# Mutating a minibinder against a class II tRNA synthetase

The target was a class II tRNA synthetase from Burkholderiaceae, possibly a single domain of it.

Target sequence: MLFYIARCYRYERPQAGRYREFSQLGFEYLCADPDFATRRSQEIVTGFFDSLGLRYEIDTAARRGLSYYLNGRGFELRCTELGAQQQVVGGGAYREGAGFGIGAERLLLAMTAQGLI

Starting binder: MTKKEHEIIAELTADLIDLTGEIDKDAVMAYNAAVISSKGYYAEETKQLAKELLKVLKRRAAQ

Structure prediction before any mutation:
């Protein structure tokens, strides 16, 4: 399993030209069985959230059009305390395995909102 | 992020790395050292996170 840090952005208000920048903590599980790699990745990140006492919802039917995820094999962890943009973790399977990314700022916000920090 | 927030994220990231049992910690430390020393390829925020994570990983390795 591989680790990386990425600085990402997304359009928050594209008509106004506003963007949100954030840090992603990236984890990649490379193996020949993408379904196993996805299940293992889900177990790891949900186990991590459980160990923190962080409440979350998992969505395993993510058909988000993410270009490198195999169709129907994406997942998210969401925290309702974050309002309209609830995603903290996103991941899924691809040909070489599976991976997930944790939004660092959103993880902090969720933990703060739940009184864990 | 503030310095305190970077420290919190670094500790949490190290906890997750330990939880996996499948990540080569020496490789992660080498990666973060390379990020810190790079020129023009990484955002300053990314370098700050790499610095804090490397610090935590070195500290835990020494215990």
């Amino acid at each position: 399993m591989l680790f990386y840090i990425a600085r990402c952005y997304r359009y928050e208000r594209p008509q106004a030209g506003r963007y949100r920048e954030f840090s992603q903590l990236g984890f990649e599980y490379l193996c020949a069985d993408p379904d196993f790699a996805t299940r293992r990745s889900q177990e790891i990140v949900t186990g991590f959230f459980d160990s923190l006492g962080l409440r979350y919802e998992i969505d395993t039917a993510a058909r988000r059009g993410l270009s490198y995820y195999l169709n129907g094999r994406g997942f998210e962890l969401r925290c309702t305390e974050l309002g309209a943009q609830q995603q903290v973790v996103g991941g899924g399977a691809y040909r070489e395995g599976a991976g997930f990314g944790i939004g660092a700022e959103r993880l902090l916000l969720a933990m703060t909102a739940q009184g864990l920090i | 992020m503030t310095k305190k927030e970077h420290e919190i994220i670094a500790e949490l990231t190290a906890d997750l790395i330990d939880l996996t049992g499948e990540i080569d910690k020496d490789a992660v430390m080498a990666y973060n050292a390379a990020v810190i020393s790079s020129k023009g390829y990484y955002a300053e925020e990314t370098k700050q996170l790499a610095k804090e994570l490397l610090k935590v990983l070195k500290r835990r390795a020494a215990q």

All structures and effects on binding described here were computed, and none was tested by experiment.

## Helix 1 and the target's aromatic residues

The first mutant, E5->I + L16->I + E45->K, was predicted to impair binding severely relative to the starting binder. Originally, binder E5 lay against target L108, L16 against target F27 and F48, and E45 against target R7. The mutant could not be placed reliably on the target, so its contacts offered no explanation. The starting binder remained the working design.

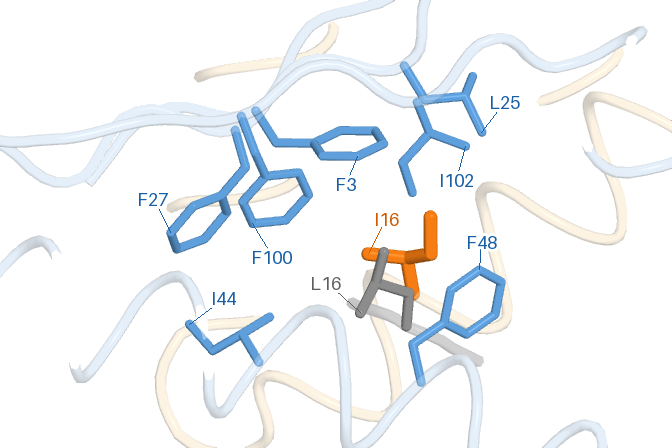
Binder L16->I near target F27, F48 and F100, with the old side chain in gray, the new one in orange and target residues in blue. Only one of the repeated predictions is pictured each time, with dashes for its possible hydrogen bonds; some don't hold up in repeat predictions, and the text doesn't count them.

T13->V + N32->L + A43->S was predicted to improve binding, and it became the working design. Binder V13 kept threonine's contact with target F3 and added target L25. Valine resembles threonine in shape but has a methyl in place of the hydroxyl, which plausibly suited these nonpolar neighbors. Binder position 32 still only grazed target F3 and I5, while S43 touched target R7 less than alanine had. The credit could not be assigned to any one mutation.

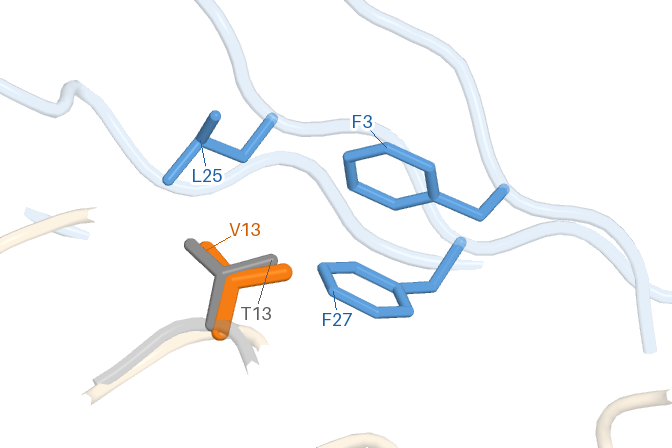
Binder T13->V beside target F3, L25 and F27.

For M1->L + L12->I + L16->A, the prediction was a large loss of binding. Binder L1 and I12 kept their predecessors' partners. In the working design, binder L16 reached target F27, F48 and F100, but alanine reached only F48. The short side chain probably left this aromatic pocket underfilled.

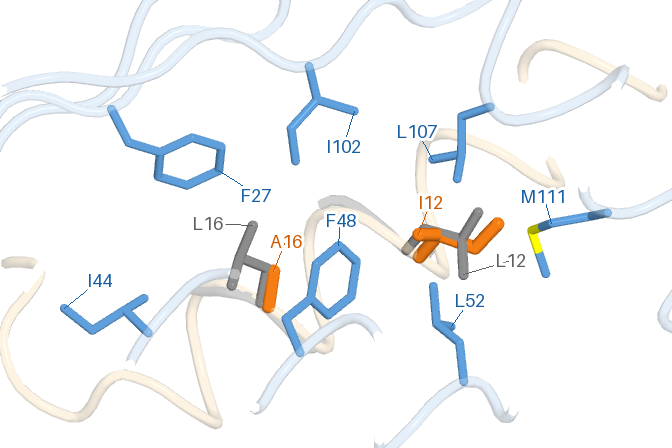
Binder L12->I + L16->A among target F27, F48, L52 and M111.

E5->Q + L16->Q + L53->Y was also expected to impair binding greatly. Binder Q5 stayed on target L108, and Y53 extended from target F3 to I5 and L25. Binder Q16 still met target F27 and F48 but lost F100. Burying a polar amide among aromatic rings likely carried a cost, since it must shed water with little chance of replacing those hydrogen bonds.

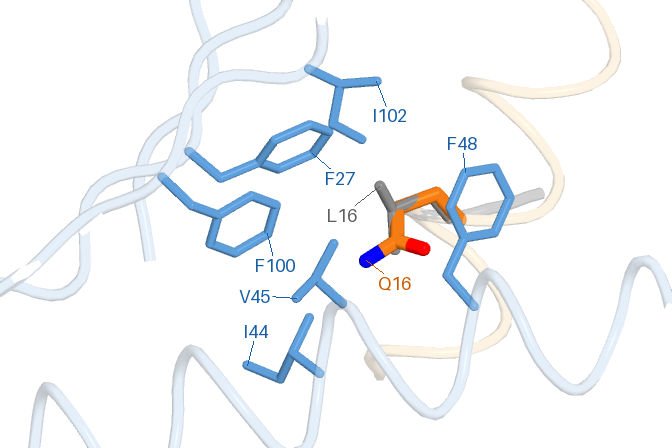
Binder L16->Q near target F27, F48 and F100.

Predicted binding fell sharply with E5->L + L16->A + Y31->F. No dependable model of the complex emerged. Besides shrinking binder L16 again, the mutant removed the hydroxyl of binder Y31, a residue that had rested on target F3 and Y4 and hydrogen-bonded to the backbone of target I5. Either change could have contributed.

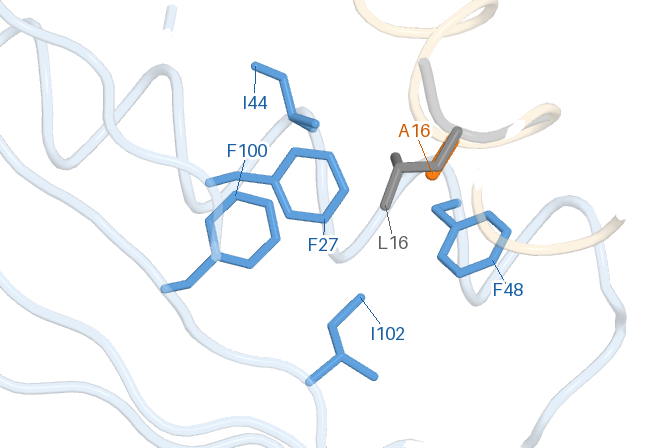
Binder L16->A with target F27, F48 and F100.

E5->I + L16->T + L49->N was predicted to impair binding heavily. Its placement was likewise too uncertain for contacts to be read. Two binder leucines, L16 in the aromatic pocket and L49 on target I5, had become smaller, polar residues, presumably a poor match for those oily surfaces.

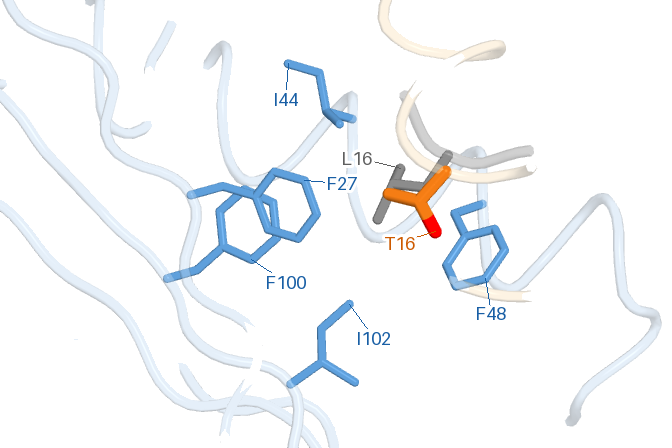
Binder L16->T near target F27, I44 and F48.

## Helix 3 and the loop after helix 1

The models indicated that S43->Q + E45->Y + T46->W would impair binding. Binder Q43 lost serine's faint contact with target R7. Binder Y45 stayed on R7 and replaced a like-charge approach to target E105 with a hydrogen bond, while W46 moved from target I5 to A6 and R7. Elsewhere, binder I9 lost target L25. A new hydrogen bond was evidently not enough, though the contacts did not single out a cause.

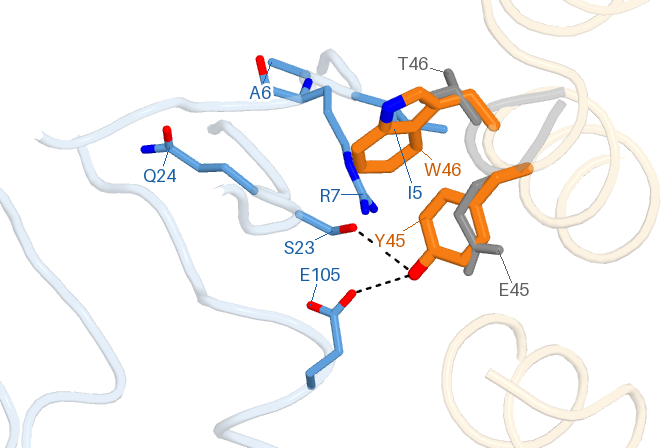
Binder E45->Y + T46->W beside target I5, A6, R7 and E105.

E5->T + E22->D + I23->E was predicted to weaken binding. Binder E22 had formed a backbone hydrogen bond with target M1, a hydrogen bond with target Y29 and a salt bridge with target R40. Binder I23 had lain against target M1 and F27. Neither replacement held a stable contact, although binder D24 picked up target M1 and T5 stayed on target L108. Shortening one side chain and charging its hydrophobic neighbor probably loosened the loop's hold.

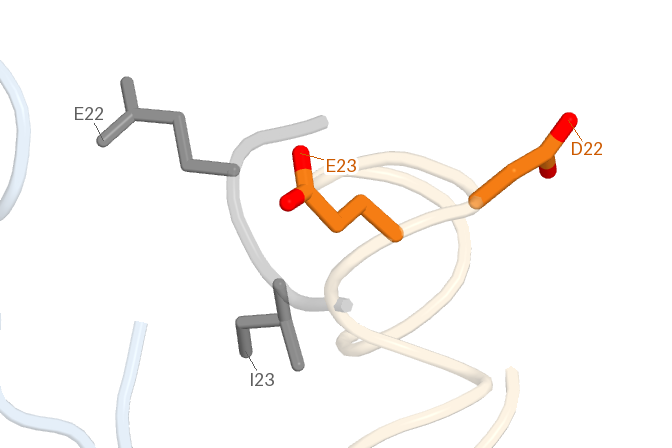
Binder E22->D + I23->E, with the old binder laid onto the new pose and no target residue near enough to draw.

With I9->R + L16->F + E22->D, a severe impairment of binding was predicted. Binder R9 gained a salt bridge to target E105 but gave up isoleucine's contacts with target L25 and L108, and D22 only brushed target M1 and Y29. Binder F16 kept leucine's partners and added target I44, V45 and I102, yet binder L12 lost target F48 and V13 lost target F3. The ring may have been too bulky for its neighbors to stay seated, so more contact need not mean a better fit.

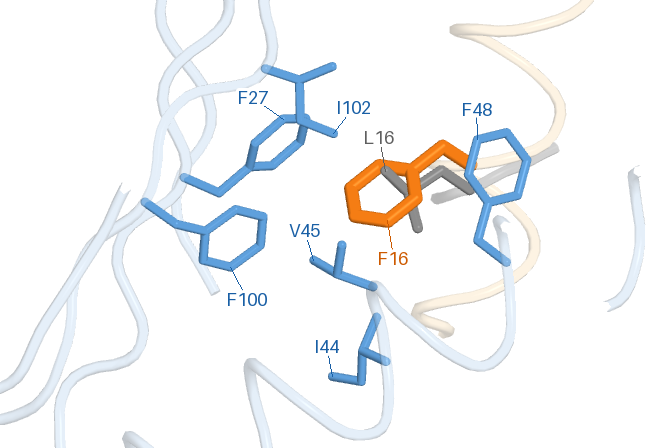
Binder L16->F among target F27, I44, V45, F48, F100 and I102.

## Along helix 1 and across to helix 3

H6->R + T20->I + M29->R was predicted to improve binding and was carried forward as the working design. Binder T20 had touched only target I44, whereas I20 also reached target M1 and F27. Binder positions 6 and 29 had no lasting target contact before or after. Extending the hydrophobic face of helix 1 was therefore the likeliest explanation, although I20 was never tried alone. Meanwhile, binder I9 lost target L25 and I23 lost target M1.

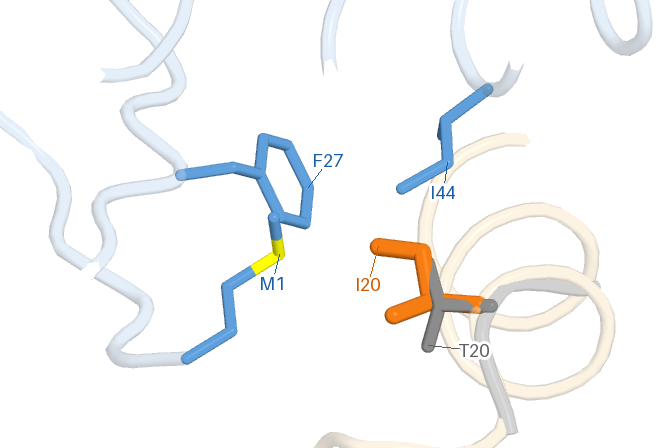
Binder T20->I beside target M1, F27 and I44.

L12->R + L32->M + T46->Y was expected to impair binding drastically against this new working design. Binder L12 had sat among target F48, L52 and M111, and arginine lost L52 while bringing a charge into a nonpolar site, probably at a high price. Binder M32 settled more firmly on target F3 and I5, and Y46 added target A6 and R7, including a hydrogen bond to the A6 backbone. However, binder Y31 lost its hydrogen bond to target I5.

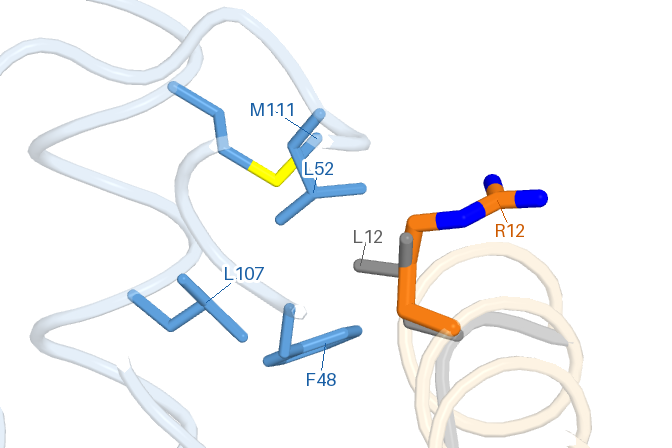
Binder L12->R near target F48, L52 and M111.

Binding was predicted to suffer with L19->R + E45->D + L49->E. Binder R19 kept target F48 and added G47, while the shorter D45 scarcely reached target R7. Binder E49 traded leucine's contact with target I5 for a salt bridge to target R7 and a hydrogen bond to target S23, but it also came near the like charge of target E105. The polar gains apparently did not offset that repulsion and the lost hydrophobic contact.

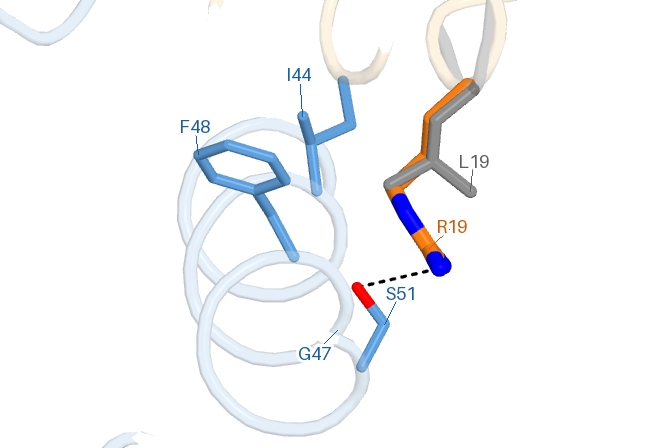
Binder L19->R beside target I44, G47, F48 and S51.

V28->F + S43->Q + L49->Y brought a steep predicted decline in binding. Binder F28 stayed on target F3, Q43 leaned on target R7, and Y49 spread from target I5 to S23 and A104. Farther away, binder L12 lost target F48, L16 lost target F100, and E22 lost its backbone bond to target M1. The larger side chains may have nudged the whole binder out of position.

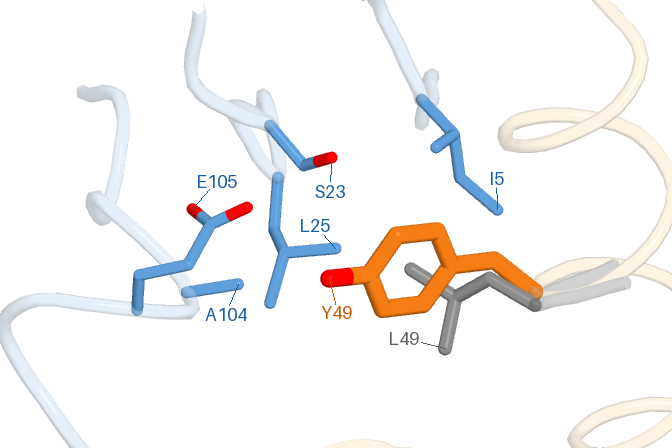
Binder L49->Y near target I5, S23 and A104.

## Helix 1 and the E22 loop

E5->I + L16->Q + I23->L was predicted to impair binding markedly. Binder L23 kept target F27 and added M1, L2 and F3, while I5 made little contact with target L108. As before, binder Q16 lost target F100 and L12 slipped off target F48, which again suggested that an amide fitted the pocket poorly.

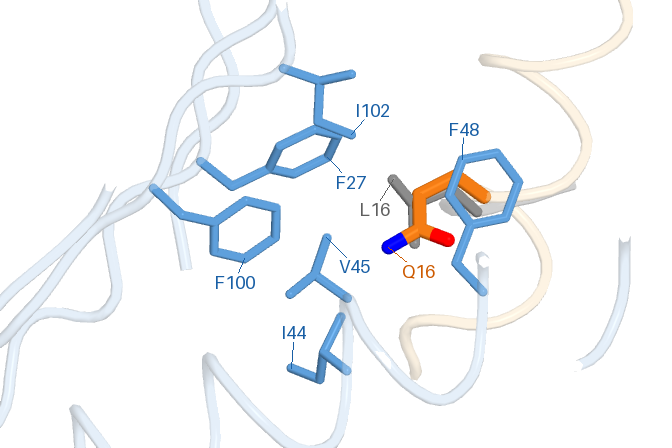
Binder L16->Q among target F27, I44, F48 and F100.

A large impairment of binding was also computed for L12->R + Y31->L + S43->D. This time binder R12 lost target F48. Binder L31 still touched target F3 and Y4 but lacked tyrosine's hydrogen bond to the target I5 backbone. Binder D43 met target R7 but approached the like charge of target E21. Each mutation thus had a plausible cost, with the charge at position 12 a recurring suspect.

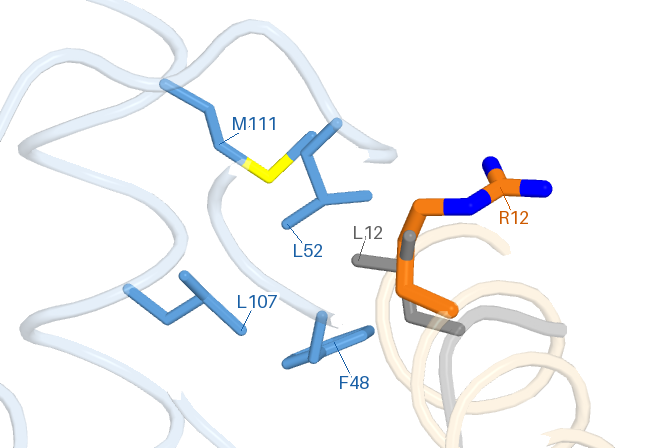
Binder L12->R with target F48, L52, L107 and M111.

E5->Q + I9->L + E22->D was predicted to impair binding. Binder Q5 retained target L108, and L9 retained target A104 and L108. Binder D22 kept the hydrogen bond to target Y29 but lost the salt bridge to target R40 and the backbone bond to target M1. Aspartate carries glutamate's charge on a chain one carbon shorter, so reach seemed to matter here.

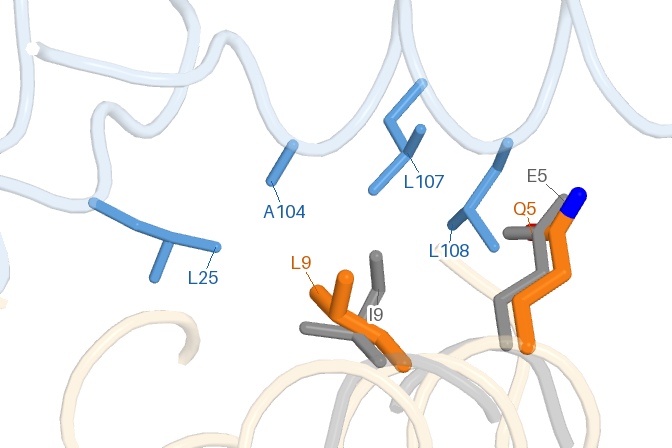
Binder I9->L + E5->Q near target L25, A104, L107 and L108.

The prediction for I9->L + E22->D + T46->L was again weaker binding. Binder L9 and D22 behaved as in the previous mutant. Binder L46 added target A6 and R7 to threonine's contact with I5, but binder L49 lost target I5 and I8 lost target L108. Because both mutants shared L9 and D22, their effects could not be separated.

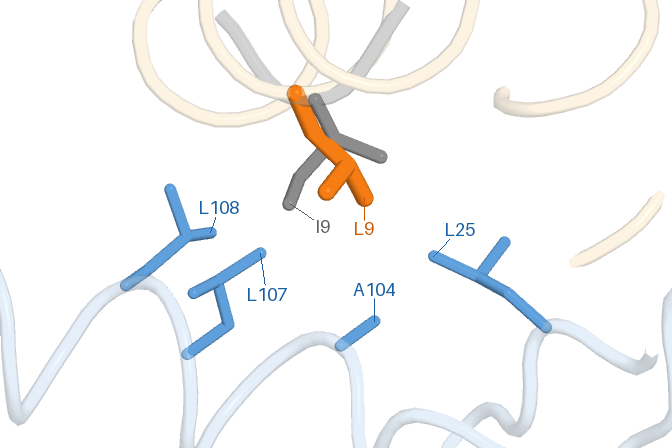
Binder I9->L beside target L25, A104, L107 and L108.

E5->Q + V13->G + E22->A was expected to impair binding. Binder Q5 remained on target L108. Binder G13 lost target F3 and hardly touched L25, although binder I17 gained target F3 and F27. Binder A22 kept none of glutamate's polar bonds. Glycine probably left a gap and, being flexible, may also have destabilized helix 1.

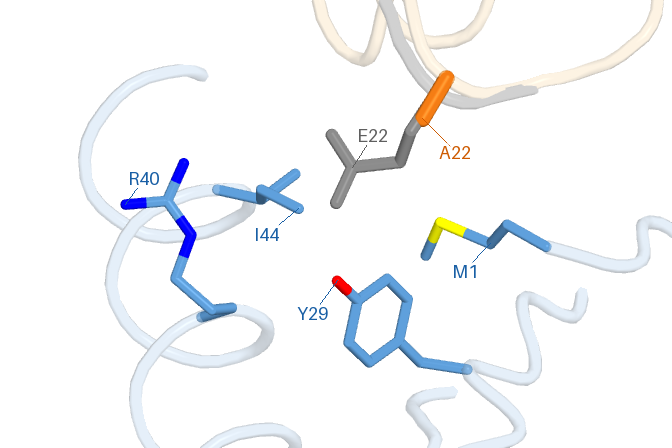
Binder E22->A near target M1, Y29, R40 and I44.

## What the target wants from a binder

The best design carried H6->R + T13->V + T20->I + M29->R + N32->L + A43->S. It was predicted to improve binding greatly over the starting binder, with a confidently modeled interface.

Best design: MTKKEREIIAELVADLIDLIGEIDKDAVRAYLAAVISSKGYYSEETKQLAKELLKVLKRRAAQ

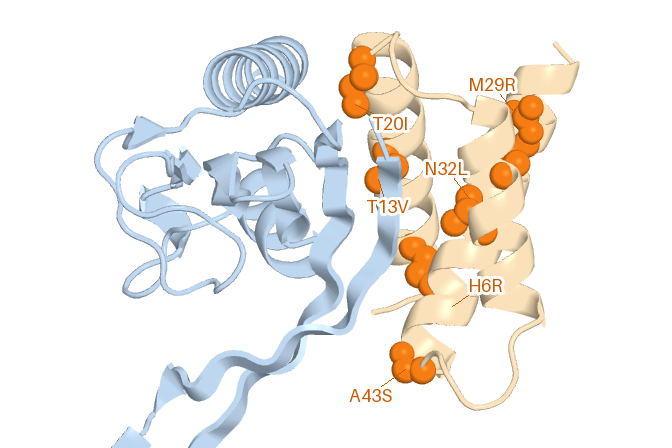
The whole final complex, with the target in pale blue, the binder in pale orange and side chains that differ from the start as orange spheres.

The predictions favored a continuous aliphatic face on binder helix 1: L12 against target F48, L52 and M111, V13 against target F3 and L25, L16 against target F27, F48 and F100, and I20 against target M1, F27 and I44. Binder I8, I9 and L19 flanked this core. Every mutant that replaced L12 or L16 showed a large predicted loss, although other mutations always came along.

Beyond that helix, the models favored glutamate at binder position 22, long enough to link target Y29 and R40, and a hydrophobic residue at 23. They also favored keeping binder Y31 for its bond to the target I5 backbone, with V28, T46, L49 and L53 covering target F3 and I5.

The predictions argued against charged or polar residues in the hydrophobic core, against smaller, bulkier or differently branched side chains at binder position 16, and against aromatic rings at binder positions 46 and 49. Added salt bridges and hydrogen bonds never rescued a mutant that disturbed the existing packing.